Scientist: The target is a MerR family transcriptional regulator from Nitrospiraceae, possibly just one domain of it.

Target sequence: MPDELNPDIDQVIAELFQPESYRREELCTCLGIGHELLDVCLSWELIQVTHTNMQGEEFFSTDAAERLSSALRLHRDLGINWAGVAVALELLDRISELEHTVHTQTKDS

Starting antibody Fv, numbered sequentially along each chain: VH: QVQLQESGPGLVKPSETLSLTCTVSGYSISGPVFWGWIRQPPGKGLEWIGSIFLGRFTDYNPSLKTRVTISVDTSKNQFSLKLSSVTAADTAVYYCARWDQAENDSSEFKSHFIGIWGQGTMVTVSS VL: QSALTQPPSASGSPGQSVTISCTGTSSDIGGYNFVSWYQQHPGKAPKLMIYEASKRPSGVPDRFSGSKSGNTASLTVSGLQAEDEADYYCSSQELPFSDVFGGGTKLTVL

The two are predicted to dock like this:
């Protein structure tokens, strides 16, 4: 049984069992953006780093990649500034939550 | 020099699955680029089918999405296309491709374009 | 997926210039969207001629040029030669890299 007090082993195990995710460089490549633009998006809290390993490498989830893709379309295709993008994404989250609540209530009724 | 070569049956029966393989030489399939498929019906234009990044992140043409699977076999340095439930409308030349990116001087966005095309393979859907 | 609009044909005499247009919307050609042009001879795979609206990859002659204004991209072939007779396709992309092609333009050298 692995010793939970051995942090080197625990870190290796955690890295081996990570869900599908992007390293920072992979996320930038996947979405066609530079590191500076990603840093702007992080500063607006449009997405969050999921995990940082002991080497300092940042990882992002598939959900973060999809959310950032939506943010980039609002900014690039529609010309919405980053503050407006942040508000739009929050409103979309609230709409999704409300739609889920309505769907669950109609199924239970 | 990076080369892409399509292989697979040239004739497929209606309702069956079209299955093609692209063999990549001169570059690792695991590299941080997009791989994918484009088709061209005889005498018609180009249609994007879909792409895959890092062997796990796929994007498909919405009109084909329910019938398409793109996957990677890293041990053979190949990627593949499966298109299910084919009809005569799926008769086309099928190209595999690699998308490349380049920095853009006037934008924080990178450009995305097909830098490498396979030679194409004709697939006919016929009884 | 939105199609990009190209004229179905274009023609010119040897030595002349021909311009092929590609019109889309603010979500594909306009704004930050990037435009590529591909040349296809009969029976052959397409070949990249222009990327980022106006850049030429290595090995493409400088008589091929591209530009973009608003929602319209243009490919100009100057000093027209017989081997330029081919089909030409524009393309643009949407995030996350869904590609959109024009219907193609058949260029005839008279």
């Amino acid at each position: 049984m692995p010793d939970e007090l051995n942090p080197d082993i625990d870190q290796v195990i955690a890295e081996l069992f990570q869900p599908e995710s992007y390293r920072r460089e992979e996320l930038c490549t996947c979405l066609g953006i530079g590191h500076e633009l990603l840093d702007v998006c992080l500063s607006w809290e449009l997405i969050q780093v999921t995990h940082t390993n002991m080497q300092g490498e940042e990882f992002f989830s598939t959900d973060a990649a999809e959310r950032l893709s939506s943010a980039l379309r609002l900014h690039r295709d529609l010309g919405i500034n980053w503050a407006g993008v942040a508000v739009a994404l929050e409103l979309l989250d609230r709409i999704s939550e409300l739609e889920h609540t309505v769907h669950t209530q109609t199924k239970d009724s | 020099q990076v080369q892409l070569q399509e292989s697979g049956p040239g004739l497929v029966k209606p309702s069956e699955t079209l299955s093609l393989t692209c063999t990549v030489s001169g570059y690792s399939i695991s590299g941080p680029v997009f791989w994918g498929w484009i088709r061209q019906p005889p005498g018609k234009g180009l249609e994007w089918i879909g792409s895959i990044f890092l062997g796990r992140f796929t994007d498909y043409n919405p009109s084909l999405k329910t019938r398409v699977t793109i996957s990677v076999d890293t041990s053979k340095n190949q990627f593949s296309l499966k298109l299910s439930s084919v009809t005569a409308a799926d008769t086309a030349v099928y190209y595999c491709a690699r998308w490349d990116q380049a920095e853009n001087d006037s934008s924080e966005f990178k450009s995305h374009f097909i830098g490498i095309w396979g030679q194409g393979t004709m697939v006919t859907v016929s009884s | 997926q939105s199609a990009l609009t190209q004229p179905p044909s274009a023609s010119g005499s040897p030595g002349q210039s021909v311009t092929i247009s590609c019109t889309g919307t603010s979500s594909d050609i306009g704004g930050y969207n990037f435009v590529s042009w591909y040349q296809q001879h009969p029976g052959k795979a397409p070949k990249l001629m222009i990327y980022e609206a106006s850049k030429r990859p290595s090995g493409v002659p400088d008589r091929f040029s591209g530009s973009k204004s608003g929602n319209t991209a243009s490919l100009t072939v100057s000093g027209l030669q017989a081997e330029d007779e081919a089909d030409y396709y524009c393309s643009s992309q949407e995030l996350p890299f869904s590609d959109v092609f024009g219907g193609g333009t058949k260029l005839t050298v008279l």

Colleague: All the structures and outcomes here are computed predictions about the binding interface, not measurements.

Scientist: For the first step, does VH F109L hurt binding?

Colleague: Yes, it is predicted to hurt. VH F109, in CDR-H3, rests against the target's I33, L37, L72 and R76. Leucine keeps only L37, and VL L95 also loses touch with the target's L72. Leucine is hydrophobic too, but it probably lacks the reach and flat face to span this patch. The starting design stays.

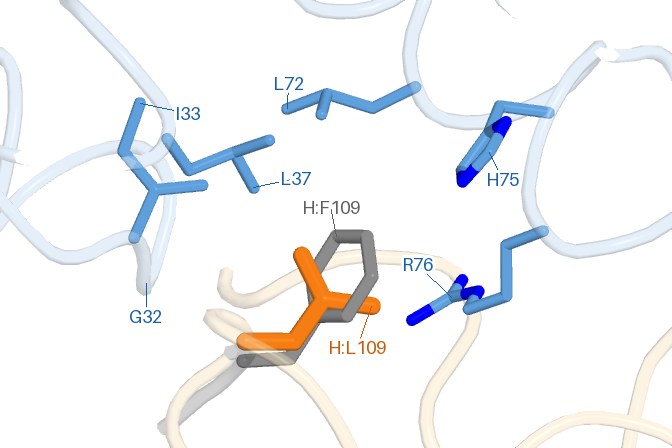
VH F109L near the target's I33, L37, L72 and R76, with the old side chain in gray, the new one in orange and target residues in blue. Throughout, dashed lines are the polar contacts of just the one model drawn; the text goes by what most predictions agree on, which may be fewer bonds.

Scientist: Is the VH F34A variant worth synthesizing if my goal is tighter binding?

Colleague: No, it is expected to bind worse. This CDR-H1 phenylalanine lies against the target's C30, while alanine makes no lasting contact. VH F57 picks up the target's E26 and C30, but VH F53, VH Q101 and VL L95 each give up some packing. The ring may both cover the target and support its neighbours, so it stays.

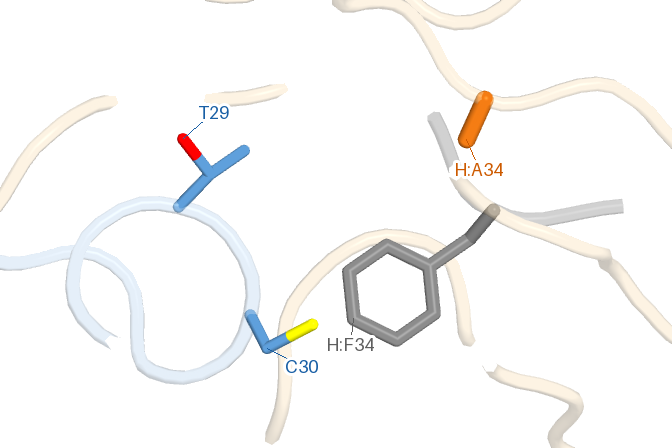
VH F34A with the target's T29 and C30.

Scientist: So if I introduce VL Y32R, does binding go down?

Colleague: No, predicted binding holds steady. The tyrosine, in CDR-L1, packs against the target's R76, and so does the arginine. Arginines can stack through their flat ends despite sharing a charge, which may explain the tolerance. With nothing gained, the tyrosine is kept.

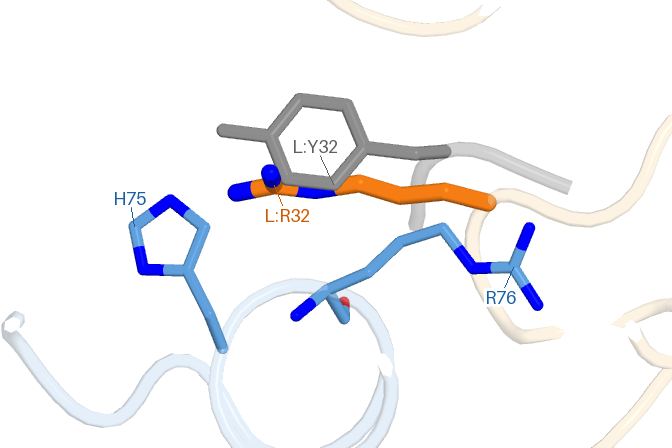
VL Y32R with the target's H75 and R76.

Scientist: Does the VH F53M variant still hold onto the target as well as before?

Colleague: Yes, about as well in the model. This CDR-H2 phenylalanine touches the target's Y22, E26, T29 and C30. Methionine retains T29 and C30, and VH F57 takes up the contact with E26. A flexible hydrophobic chain seems an adequate substitute, but the starting design remains the best design so far.

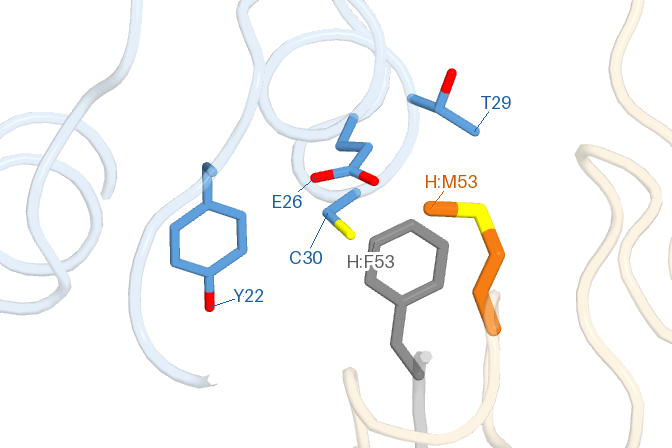
VH F53M with the target's Y22, E26, T29 and C30.

Scientist: Does VH F109Y hurt binding?

Colleague: No, it is predicted to help. Tyrosine preserves the ring's packing on the target's I33, L37, L72 and R76 and adds a hydrogen bond to H75. Nearby, VH F34 shifts from the target's C30 to T29, VH F57 gains E26 and C30, and VH F53 loses Y22. The likely benefit is a polar group that finds a partner at the edge of a hydrophobic patch. This becomes the best design so far.

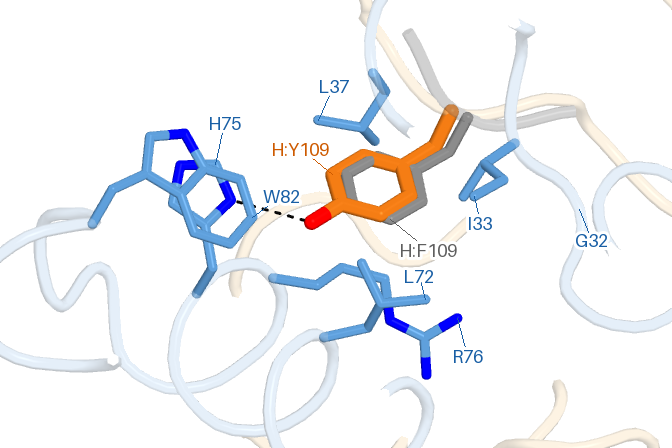
VH F109Y with the target's G32, I33, L37, L72, H75, R76 and W82.

Scientist: On that background, is VH F53Y worth synthesizing?

Colleague: Yes, likely worth it, since predicted binding improves. In the best design so far, VH F53 packs only against the target's T29, whereas tyrosine covers both T29 and C30. No hydrogen bond appears for the hydroxyl, so a better seated ring is a plausible explanation. Methionine reaches the same residues without a gain, though, so the contacts tell only part of the story. VH F53Y is carried forward with F109Y.

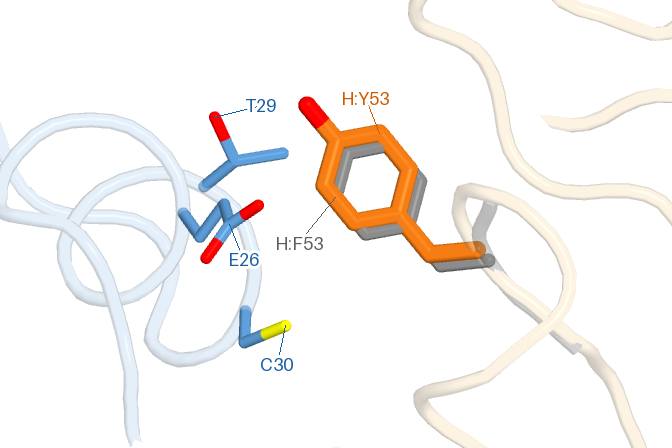
VH F53Y with the target's E26, T29 and C30.

Scientist: If I then introduce VH E108T, does binding go down?

Colleague: No, it goes up in the prediction. The glutamate, in CDR-H3, leans on the target's L37. Threonine gives that up and makes a backbone-to-backbone hydrogen bond with the target's G34, which the starting design has but the preceding one lacks. VH R56 also gains a hydrogen bond to the backbone of the target's P19. A short, uncharged, branched side chain may help the loop settle against the target. The best design so far is now VH F53Y/E108T/F109Y.

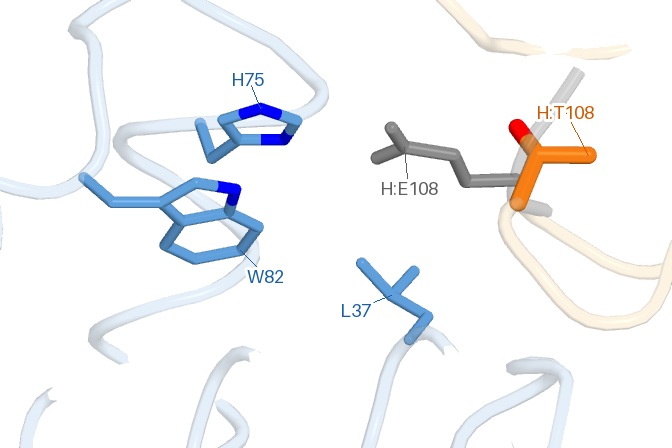
VH E108T with the target's L37, H75 and W82.

Scientist: Does the VL Y32D variant hold on as well as that design?

Colleague: No, it is predicted to hold on far less well. VL Y32 now packs against the target's H75 and R76, and its backbone hydrogen bonds to that of R76. Aspartate retains only the packing on R76, and VH Y109 loses its packing on H75. An acid beside an arginine sounds attractive, but no salt bridge appears. Since arginine is tolerated here in the earlier design, a large side chain with a flat surface may matter more than opposite charge. The tyrosine stays.

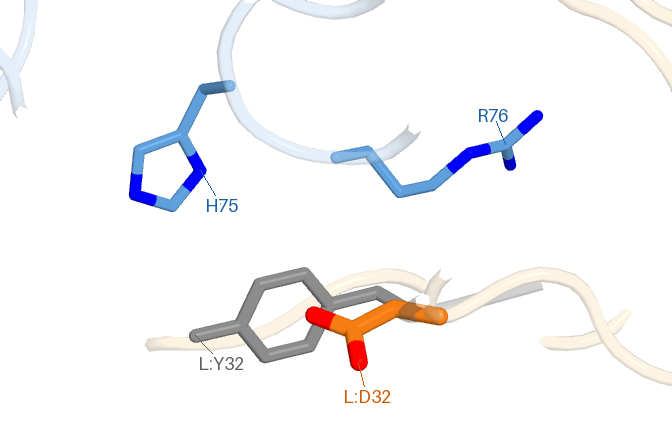
VL Y32D with the target's H75 and R76.

Scientist: Does VH F57P hurt binding?

Colleague: Yes, the model has it binding worse. The CDR-H2 ring covers the target's Y22, E26 and C30, and proline holds none of them. VH R56 picks up Y22, but loses its bond to the target's P19, while VH F34 and L54 lose packing. Proline removes the aromatic surface and restricts the backbone, and either could be responsible. VH F57 is kept.

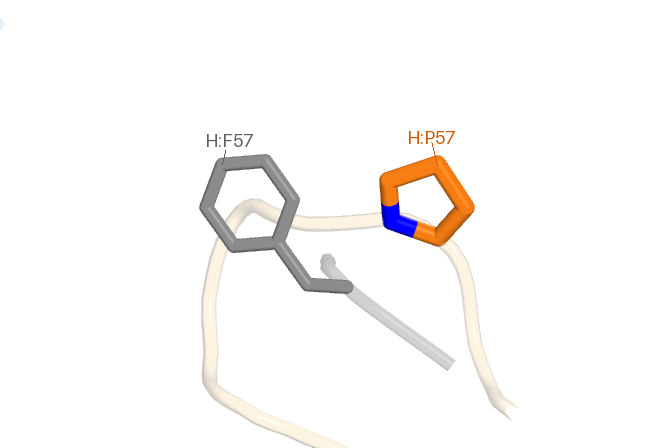
VH F57P, with the old binder laid onto the new pose and no target residue close enough to draw.

Scientist: Would VH E103D be worth synthesizing?

Colleague: Probably not, as predicted binding looks unchanged. This CDR-H3 glutamate only grazes the target's G34 and H35, and the shorter aspartate has no persistent contact. The charge is the same and there seems little packing to lose. The mutation is not carried forward.

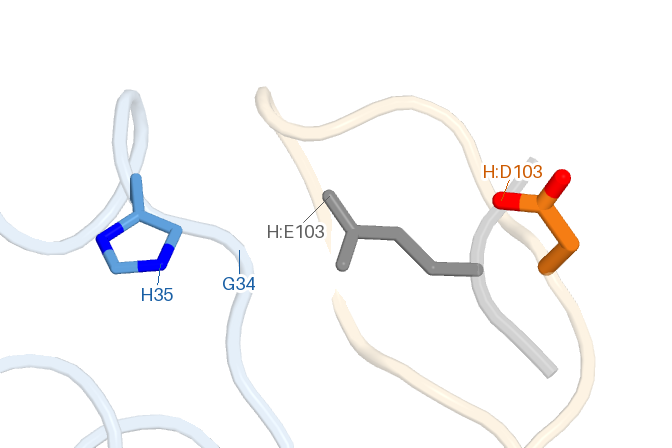
VH E103D with the target's G34 and H35.

Scientist: If I introduce VH H112F, does binding drop?

Colleague: Yes, the predicted drop is large. The histidine, also in CDR-H3, has no stable contact with the target. Phenylalanine reaches the target's T29, but VH Q101 loses its hydrogen bond to the T29 backbone, and VH Y109 loses both its packing on the target's L72 and its hydrogen bond to H75. The bulkier, nonpolar ring may push the loop out of register, so that a new contact costs more valuable ones. The histidine stays.

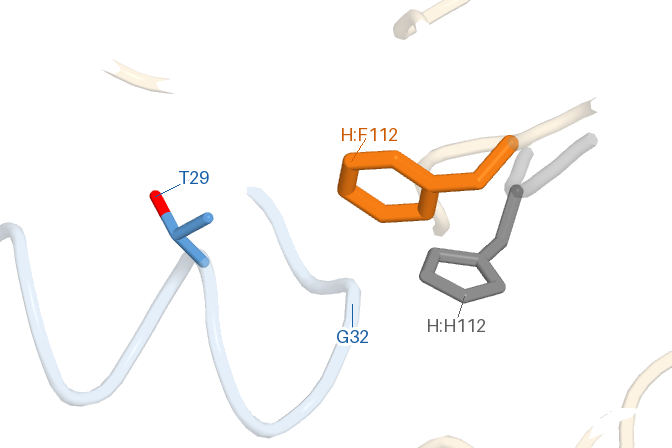
VH H112F with the target's T29 and G32.

Scientist: Does the VH L54S variant still grip the target as well?

Colleague: Yes, just about as well by prediction. The CDR-H2 leucine packs against the target's E26, which serine merely brushes. A hydrophobic contact with a charged residue is probably worth little here. The best design so far keeps its leucine.

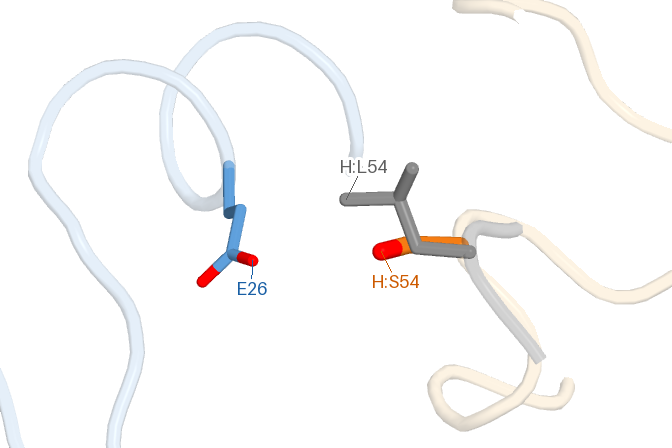
VH L54S with the target's E26.

Scientist: Does VH Y109L hurt binding?

Colleague: Yes, and the predicted loss is large. VH Y109 packs against the target's I33, L37, L72, H75 and R76, with hydrogen bonds to H75 and the R76 backbone. Leucine only skims the target's G32, I33 and L37. VL Y32 also loses its backbone bond to R76, and VL N33 its packing there. As in the first step, leucine seems unable to fill the site, and the ring may also help seat VL against the target. The tyrosine is retained.

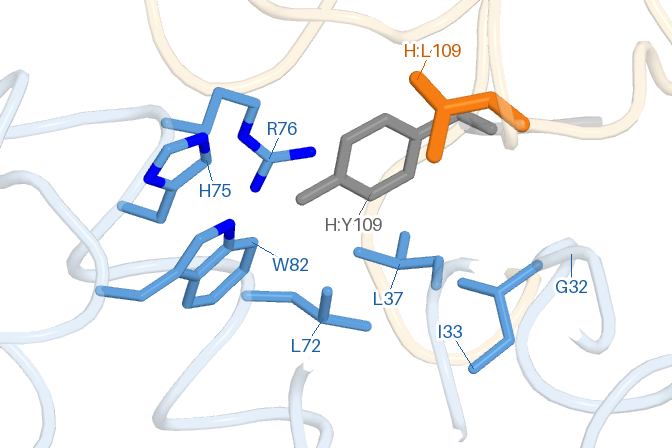
VH Y109L with the target's G32, I33, L37, L72, H75, R76 and W82.

Scientist: Is VH Q101K worth synthesizing for tighter binding?

Colleague: No, it is expected to bind far worse. The CDR-H3 glutamine packs on the target's T29 and hydrogen bonds to its backbone. Lysine still packs there, but bonds to the side chain instead. VH Y109 and VL Y32 both lose their bonds to the backbone of the target's R76, and VL Y32 lets go of H75. The neutral amide may fix the loop in a way that a longer, charged chain cannot. The glutamine stays.

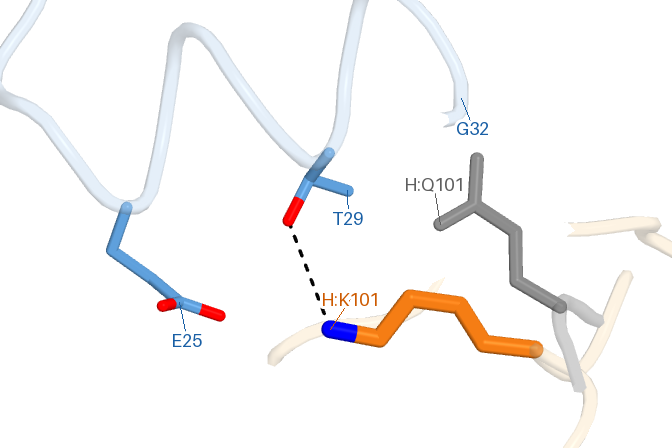
VH Q101K with the target's E25, T29 and G32.

Scientist: Which design is best overall?

Colleague: It is VH F53Y/E108T/F109Y with VL unchanged. It is predicted to bind far better than the starting design, and its modelled interface is confident.

Final sequence: VH: QVQLQESGPGLVKPSETLSLTCTVSGYSISGPVFWGWIRQPPGKGLEWIGSIYLGRFTDYNPSLKTRVTISVDTSKNQFSLKLSSVTAADTAVYYCARWDQAENDSSTYKSHFIGIWGQGTMVTVSS VL: QSALTQPPSASGSPGQSVTISCTGTSSDIGGYNFVSWYQQHPGKAPKLMIYEASKRPSGVPDRFSGSKSGNTASLTVSGLQAEDEADYYCSSQELPFSDVFGGGTKLTVL

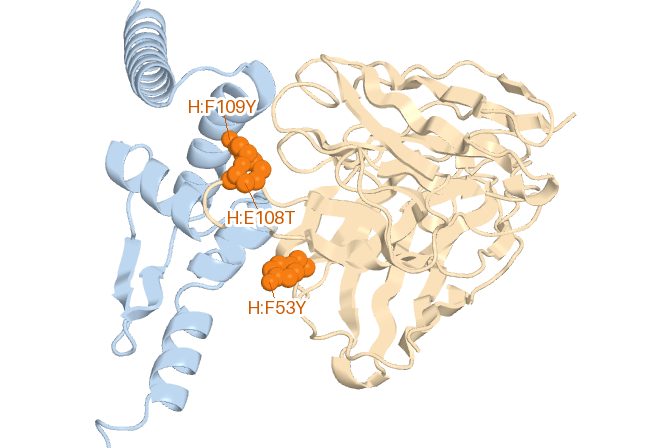
The whole final complex, with the target in pale blue, the binder in pale orange and the side chains that differ from the start as orange spheres.

Scientist: So what does this target want from a binder?

Colleague: The predictions favor aromatic cover on two patches. One is the target's I33, L37, L72, H75 and R76, where VH 109 does best with tyrosine's ring and hydroxyl, and VL 32 suits a large side chain such as tyrosine beside H75 and R76. The other is the target's Y22, E26, T29 and C30, covered by phenylalanines at VH 34 and 57 and preferably tyrosine at VH 53.

Between them, the predictions favor a CDR-H3 that bonds to the target's backbone, with glutamine at VH 101 meeting T29, threonine at VH 108 meeting G34, and VH K110 meeting G32. VH 54 and 103 tolerate the smaller residues tried. The things to avoid are trading the rings at VH 34, 57 or 109 for smaller side chains, putting aspartate at VL 32, and introducing lysine at VH 101 or phenylalanine at VH 112, both of which touch the target but appear to unsettle the contacts around them.